The target is a PP2C family protein-serine/threonine phosphatase from Clostridium, one of a family of enzymes that remove phosphate from serine and threonine residues. The site poses a mixed chemical problem. Two target strands offer backbone for pairing, greasy side chains lie between them and want cover, and a neighboring helix carries both acids and lysines. A binder has to satisfy all three at once. Every pose and every verdict below is a structure prediction model's opinion of the interface, not a laboratory result.

Target sequence: SLVEKVYELNSLLLNYSLENNIKLGTTLTAMLIIYDNVTIFQVGDSRVYKFKDNIEILTKDQTFVAREVERGNITLEEAKRHPRRNVLLQCVGASPNMQPVITESVLEKDTVYMLCSDGMYHELTDDEFYEFFNPVVNINEKVMNENCKAAVELVKNRMEKDNISVILIRTS

Starting binder, an 81-residue minibinder: QSLGPKTRRRRYRIRRDDDDRVLDIAAITYQNDDDDDDDDDDVEVEVDDVEEVLVIMMKIAGDGGVSIEMVMVLPLPRRRR

Computed backbone of the complex, before any changes:
């Protein structure tokens, strides 16, 4: 199963890091779609969003600052500027105690789902995301690709450099 | 030097009796550490009779602050029993 493969990868990266005296780790965010069922797997801070009548984040960031906000120790605004805003609570390859967060739900029709890395979501507002990625405008893979390219260009114009990854899925 | 994003477009049809699900997928990556002049890989693919679709995003990082990002879109065809 996918969960077994993730644990195997964790062990492989741990061993590789020890053998080569390096630190190597990875986030992992996945959607497994079987007809009308979707399973989301998450290790790290890449996000899954759903766009239908509004935008909804389906994942919770596994970061130090997200935990501090949840605990009431800092505000959302403080988290955005925090010195440790990029510190992950877990990633694949860093600890034998890695545990993917797994959620299951029904795949909705006429809906856009988006997986994206932090390079994407740091620079766009929720309103901008919705304008680019709502399912009314994004009717097929060609339009989705065009809109996604436009959104990535906007992100690139707002930051000097960062990796950007986006996967859009429209159901119909 | 500016590189264009690498893109993939896919359409999958998951059929169950009289009801179909269509998945239109667009995936884009832009790798700052991979500044080669690669052309966009904009290949349209339509696949019928798919049972499962798996999409994966990974952000891989090591010592020295170098990182790469990888996306995978994996259709699994119908298996007869």
């Amino acid at each position: 199963s996918l969960v077994e493969k993730v644990y195997e990868l964790n062990s492989l990266l741990l061993n590789y890091s020890l053998e080569n005296n390096i630190k190597l780790g990875t986030t992992l965010t996945a959607m497994l779609i079987i007809y009308d069922n979707v399973t989301i797997f998450q290790v790290g801070d890449s996000r899954v969003y759903k766009f239908k009548d509004n935008i909804e984040i389906l994942t919770k960031d596994q970061t130090f600052v997200a935990r501090e906000v949840e605990r009431g120790n800092i505000t959302l605004e403080e988290a955005k500027r925090h010195p440790r805003r990029n510190v992950l609570l877990q990633c694949v390859g860093a600890s034998p105690n890695m545990q993917p967060v797994i959620t299951e739900s029904v795949l909705e029709k006429d809906t856009v789902y988006m997986l994206c890395s932090d390079g994407m979501y740091h620079e766009l507002t929720d309103d901008e995301f919705y304008e680019f990625f709502n399912p009314v405008v994004n009717i097929n893979e060609k339009v989705m690709n065009e809109n996604c390219k436009a959104a990535v260009e906007l992100v690139k114009n707002r930051m000097e450099k960062d990796n950007i990854s986006v996967i859009l899925i429209r159901t119909s | 030097q500016s590189l264009g994003p690498k893109t993939r477009r896919r359409r999958y049809r998951i059929r169950r009796d009289d009801d179909d699900r269509v998945l239109d997928i667009a995936a884009i990556t832009y790798q700052n550490d991979d500044d080669d002049d690669d052309d966009d890989d904009d290949v349209e693919v339509e696949v019928d009779d798919v049972e499962e679709v798996l999409v994966i995003m990974m952000k891989i990082a090591g010592d020295g602050g170098v990182s790469i990002e990888m996306v995978m879109v994996l259709p699994l065809p119908r298996r007869r029993r």

In the starting model, binder strand 2 (around residues 22 to 30) pairs with target residues 164 to 172, and binder strand 4 (around 53 to 61) pairs with target residues 25 to 33. This is the first working design; each variant is compared with the working design of the moment.

If L54K/M58N is engineered into this binder, the target is predicted to find it a looser partner, so the working design stays. Both residues sit on strand 4. Leu54 covers target Leu2 and Leu32, whereas Lys54 has no lasting contact. Met58 leaves Thr26 and Leu28, and Asn58 instead hydrogen-bonds Ser165 and the backbone of Val166. The whole pose moves. A likely factor is the loss of greasy cover at 54.

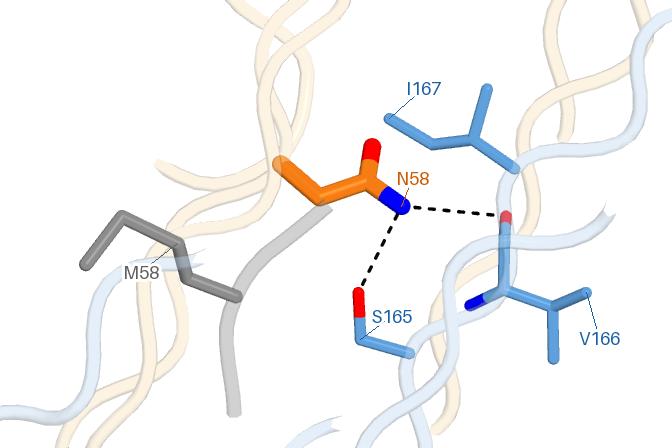
M58N near target Ser165, Val166 and Ile167, with the old side chain gray, the new one orange and the target blue. Here and below, any dashes link polar atoms that lie close in one sampled model; a bond that most other predictions lack is treated as absent in the text.

Versus the working design, V22E/I28W is predicted to bind worse, and neither edit is kept. Val22 pairs through its backbone with target Ser172; Glu22 only grazes that area. Ile28 lies against Cys148 and Lys149, while Trp28 sits by Glu141, Met144, Leu168 and Arg170. Strand 2 now pairs two residues further along the target strand. Perhaps the large indole does not fit where isoleucine did, though the pair of edits cannot be separated.

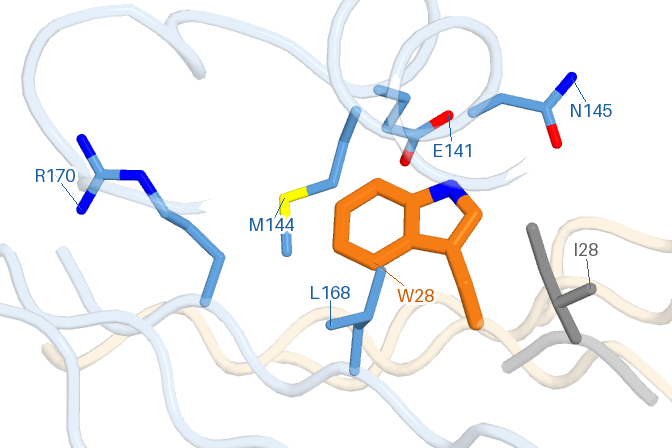
I28W beside target Glu141, Met144, Asn145, Leu168 and Arg170.

Following I14R/L23H, predicted binding to the target is greatly reduced, and the working design is unchanged. Ile14 touches target Tyr35, but Arg14 finds no stable partner. Leu23 covers Ile33, Ile169 and Thr171; His23 lies by Asp36, Leu107 and Lys109 instead. Arg9 and Arg11 also let go of Glu141. Trading greasy side chains for polar ones probably costs buried contact here.

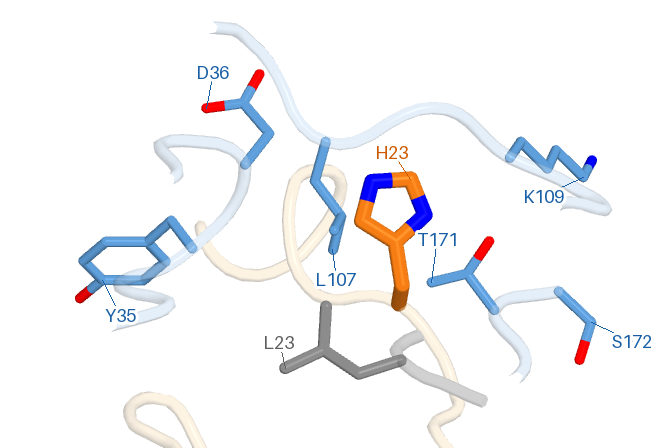
L23H near target Tyr35, Asp36, Leu107, Lys109, Thr171 and Ser172.

After R21Y/L54N, the predicted affinity for the target is far lower, and both edits are dropped. Arg21, in a loop, lies against target Tyr35 and close to Lys109, a like charge. Leu54 again starts on Leu2 and Leu32. The model finds no credible docked arrangement for the variant, so there are no new contacts to read. Polar Asn54 would be expected to cover those leucines poorly, but the share owed to R21Y is unknown.

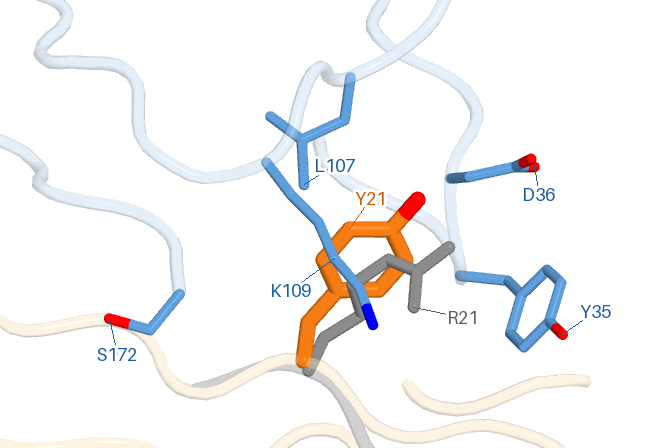
R21Y near target Tyr35, Asp36, Leu107, Lys109 and Ser172.

The binder is changed by E52D/E69R. What follows for binding is a predicted impairment, and the working design stays. Asp52 keeps Glu52's contact with target Ile34. On strand 5, Glu69 hydrogen-bonds Ser117 and Ser165 despite having acidic Asp118 nearby. Arg69 loses those bonds, keeping Asn163 and gaining a hydrogen bond to the backbone of Ile164. The lost serine bonds may matter more than the relief from a like charge.

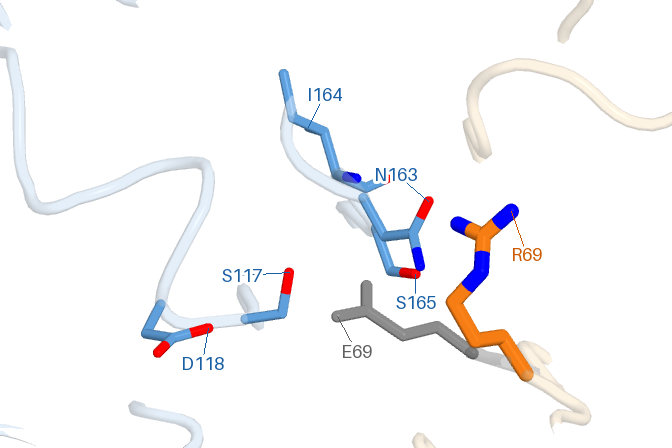
E69R near target Ser117, Asp118, Asn163, Ile164 and Ser165.

If I56V/A61G is engineered into this binder, the target is predicted to find it a nearly unchanged partner; the working design is retained. Residue 56 makes only faint contact with target Leu28, Thr29 and Ala30, before and after. Residue 61 pairs with Gly25 through its backbone either way. Both edits merely trim small amounts of greasy bulk, which probably explains the small effect.

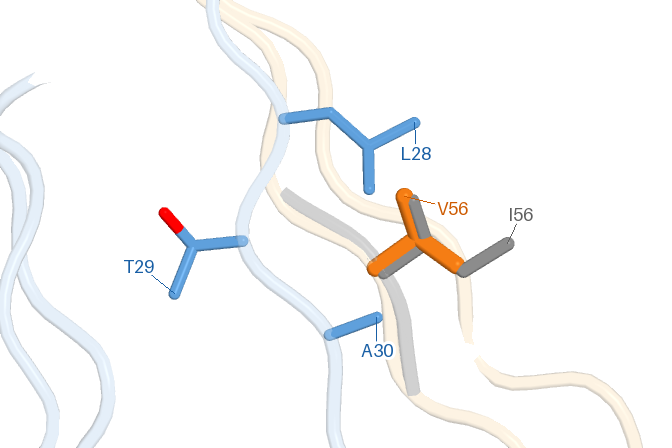
I56V near target Leu28, Thr29 and Ala30.

Versus the working design, A26D/E69V is predicted to bind worse, and it is set aside. Ala26 touches target Met144 and Asn145; Asp26 gains hydrogen bonds to Asn145 and keeps its backbone pairing with Leu168. Val69 rests on Ile167 but cannot replace the side-chain hydrogen bonds of Glu69, a plausible cost. Elsewhere, Arg11 loses its salt bridge with Glu141.

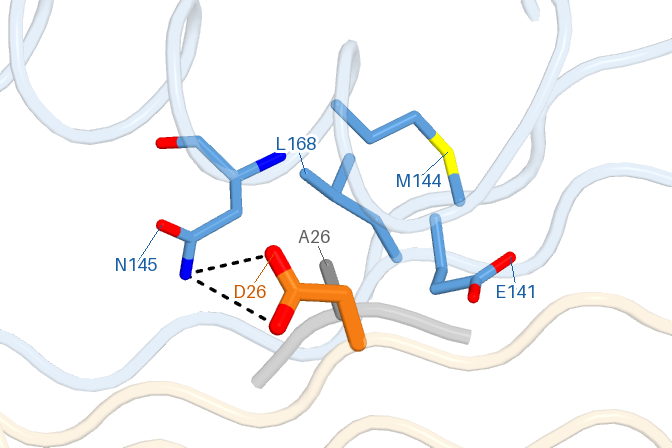
A26D near target Glu141, Met144, Asn145 and Leu168.

Following I25R/Q31E, predicted binding to the target is greatly reduced, and neither edit is carried forward. Ile25, in the middle of strand 2, covers target Ile169, while Gln31 only brushes Asn163. The variant has no trustworthy pose. A charged arginine is probably a poor replacement for a greasy side chain at 25, although Q31E changes charge too.

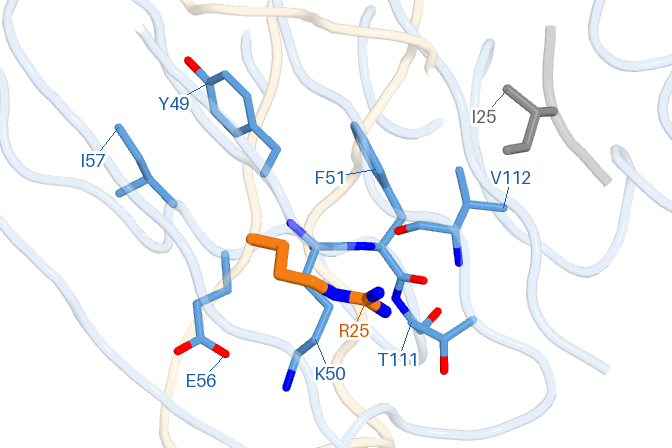
I25R, laid onto the earlier design's pose, with target residues including Tyr49, Phe51, Lys52, Glu56 and Ile57.

After V22T/I28L, the predicted affinity for the target is higher, and both edits are carried forward. Thr22 keeps the backbone pairing with target Ser172. Leu28 keeps Cys148 and Lys149, holds its pairing with Val166, and adds Val152. That extra greasy contact may help, but the edits were made together, so neither can claim the gain.

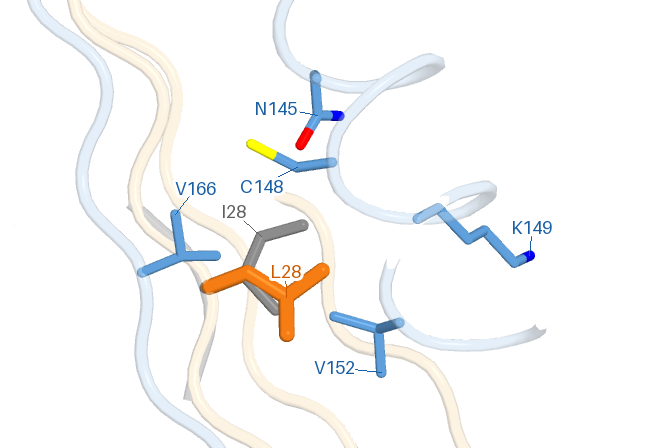
I28L near target Asn145, Cys148, Lys149, Val152 and Val166.

The binder is changed by R9Q/Y12F. What follows for binding is predicted to be almost no net effect, so the working design keeps Arg9 and Tyr12. Arg9 lies against target Asn145 with Lys149, a like charge, nearby. Gln9 hydrogen-bonds Asn145 and rests on Lys149. Residue 12 scarcely meets Glu141 in either form. Removing the like charge and losing arginine's reach may roughly cancel.

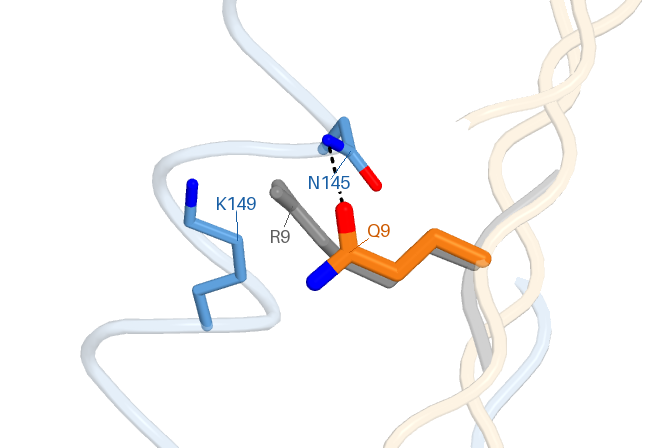
R9Q near target Asn145 and Lys149.

If I25F/D40A is engineered into this binder, the target is predicted to find it a looser partner; the working design stands. Phe25 still covers target Ile169. Asp40, in a loop, forms a salt bridge with Lys149, and Ala40 has no steady contact at all. Loss of that charge pair is one possible reason, and the bulkier ring at 25 cannot be excluded.

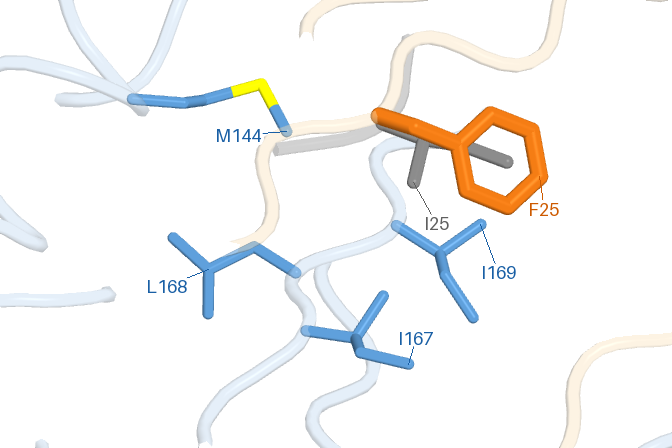
I25F near target Met144, Ile167, Leu168 and Ile169.

Versus the working design, I25L/A61Y is predicted to bind worse, and both edits are discarded. Leu25 touches target Ile169 and also Thr171. Tyr61 keeps its backbone pairing with Gly25 and reaches Leu88. Yet the pose shifts: strand 2 slips along its partner, and Leu23 leaves Ile33 and Thr171 for Lys109. The bulk of Tyr61 might force this, but the contacts do not settle which edit is responsible.

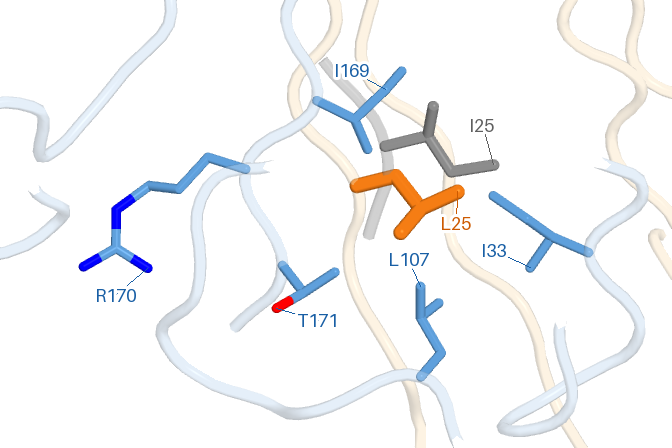
I25L near target Ile33, Leu107, Ile169, Arg170 and Thr171.

Following Y30E/E69R, predicted binding to the target is greatly reduced, and the working design is unchanged. Glu30 keeps Tyr30's contacts with target Lys156 and Ile164 and even adds a salt bridge to Lys156. Arg69 again gives up the serine hydrogen bonds, and Lys59 loses its salt bridge with Asp45. A new charge pair evidently does not make up for the rest, perhaps because tyrosine's aromatic surface is gone too.

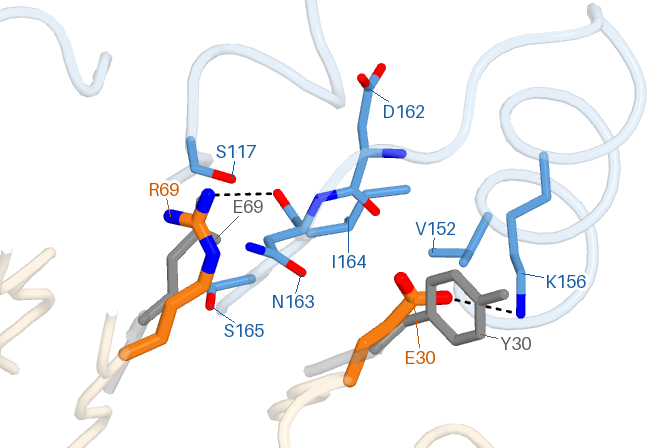
E69R/Y30E near target Ser117, Val152, Lys156, Asp162, Asn163, Ile164 and Ser165.

After I25G/N32H, the predicted affinity for the target is far lower, and neither edit is kept. Ile25 covers target Ile169; Asn32 touches Lys161 and pairs through its backbone with Asn163. The model offers no reliable pose for the variant. Glycine has no side chain to cover Ile169, a likely contributor, while the effect of His32 stays open.

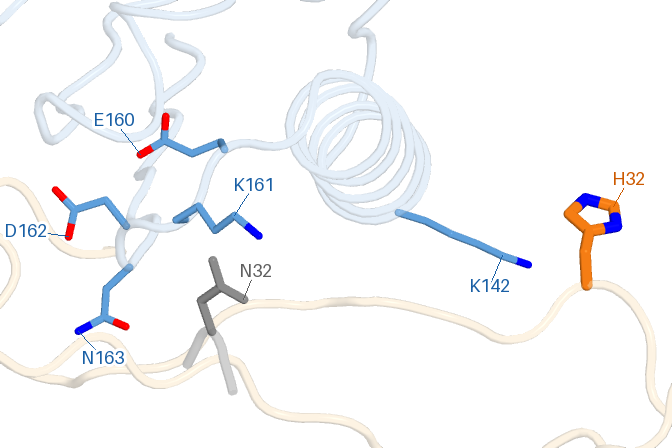
N32H, laid onto the earlier design's pose, near target Lys142, Glu160, Lys161, Asp162 and Asn163.

The binder is changed by V53I/M57L. What follows for binding is predicted to be little or no net effect, and the working design is retained. Both strand 4 residues keep their backbone pairing, with target Ile33 and Thr29. Leu57 holds Leu115, Cys116, Ser117 and Ser165, giving up Val166 and Ile167 but meeting Ser46. Swapping one greasy side chain for another of similar size probably preserves most of the cover.

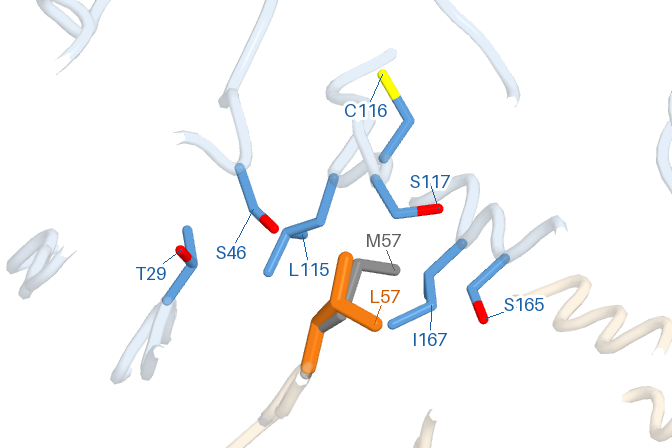
M57L near target Thr29, Ser46, Leu115, Cys116, Ser117, Ser165 and Ile167.

If Y12F/E51K is engineered into this binder, the target is predicted to find it a looser partner, and the working design stays. Phe12 loses Tyr12's faint touch on target Glu141. Residue 51 barely meets Ile33, Ile34 and Tyr35, whether glutamate or lysine. These contacts do not explain the drop. Since Y12F also appeared in a nearly neutral pair, suspicion leans toward E51K, without proof.

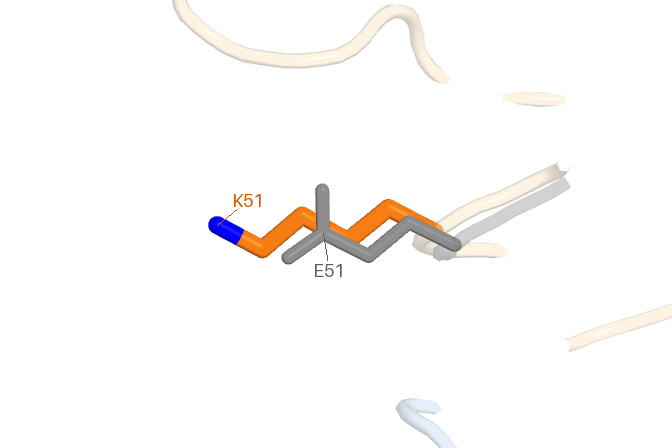
E51K, with no target residue close enough to be drawn.

Versus the working design, R16Y/D19T is predicted to bind better, and both edits are carried forward. Arg16 hydrogen-bonds the backbone of target Tyr35 and lies against its side chain. Tyr16 stays on Tyr35 but hydrogen-bonds the backbone of Ile33 instead. Residue 19 has no steady contact before or after, while neighboring Asp17 gains a hydrogen bond to Tyr35. Aromatic contact between the two tyrosines may help, though D19T could also contribute.

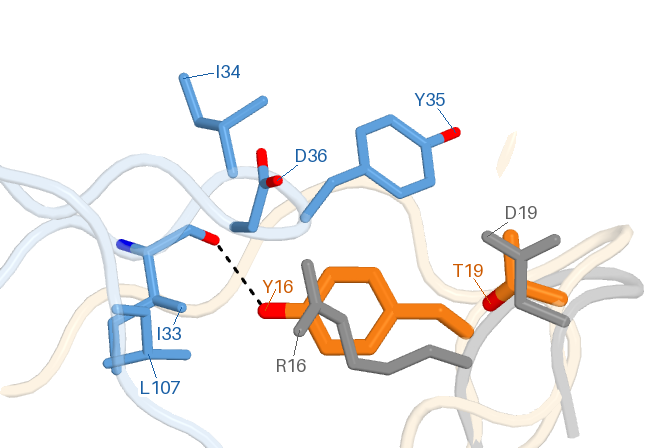
R16Y/D19T near target Ile33, Ile34, Tyr35, Asp36 and Leu107.

Following R11V/K59A, predicted binding to the target is greatly reduced, and the working design keeps Arg11 and Lys59. Arg11 forms a salt bridge with target Glu141. Lys59 forms salt bridges with Asp45 and Asp118, and its backbone pairs with Thr27. The variant yields no dependable pose. Neither valine nor alanine can supply the missing positive charge, which probably hurts, but the two losses cannot be weighed separately.

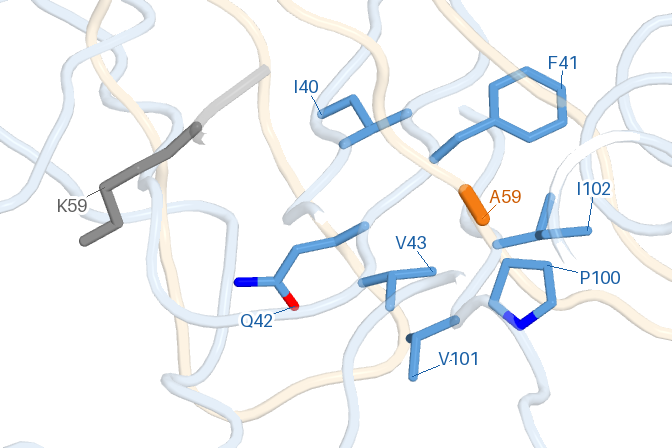
K59A, laid onto the earlier design's pose, with target residues including Ile40, Phe41, Gln42, Pro100 and Ile102.

The best design overall is therefore the start plus V22T/I28L and R16Y/D19T, predicted to bind better than the start.

Best design: QSLGPKTRRRRYRIRYDDTDRTLDIAALTYQNDDDDDDDDDDVEVEVDDVEEVLVIMMKIAGDGGVSIEMVMVLPLPRRRR

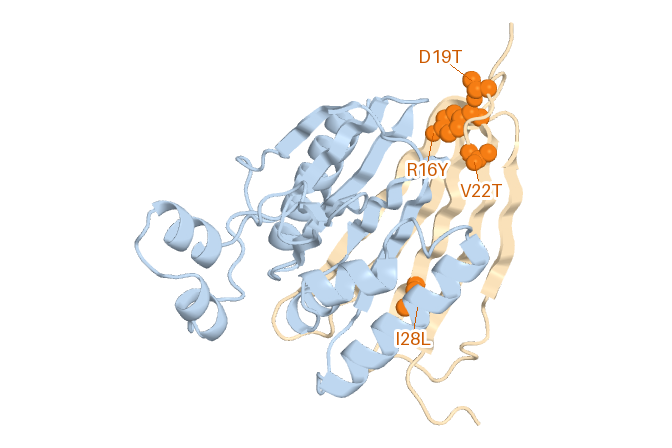
The whole complex, with the target pale blue, the binder pale orange and the side chains that differ from the start as orange spheres.

The predictions favor a binder that lays strands 2 and 4 along the target's two strands and keeps their pairing in register. Between them, greasy side chains carry the interface. Position 25 faces target Ile169, and all four replacements tried there (Arg, Phe, Leu, Gly) came in weaker variants, so isoleucine is the safest choice, though each had a companion edit. Position 54 wants a greasy residue over Leu2 and Leu32; Lys and Asn both came in weaker pairs. Position 28 appears to suit leucine, while tryptophan came with a slipped strand. Position 57 seems to accept either methionine or leucine.

Charge belongs around that core. The models favor Arg11 facing target Glu141, Lys59 facing Asp45 and Asp118, and Glu69 hydrogen-bonding Ser117 and Ser165; every variant that changed Glu69 fell behind, always with a partner edit. Near target Tyr35, Tyr16 looks useful. Small trims at 56 and 61 appear harmless, but a bulky residue at 61 is a risk. What to avoid, on this evidence, is polar or charged side chains in the greasy core, and trusting a single new salt bridge or hydrogen bond to pay for contacts lost elsewhere.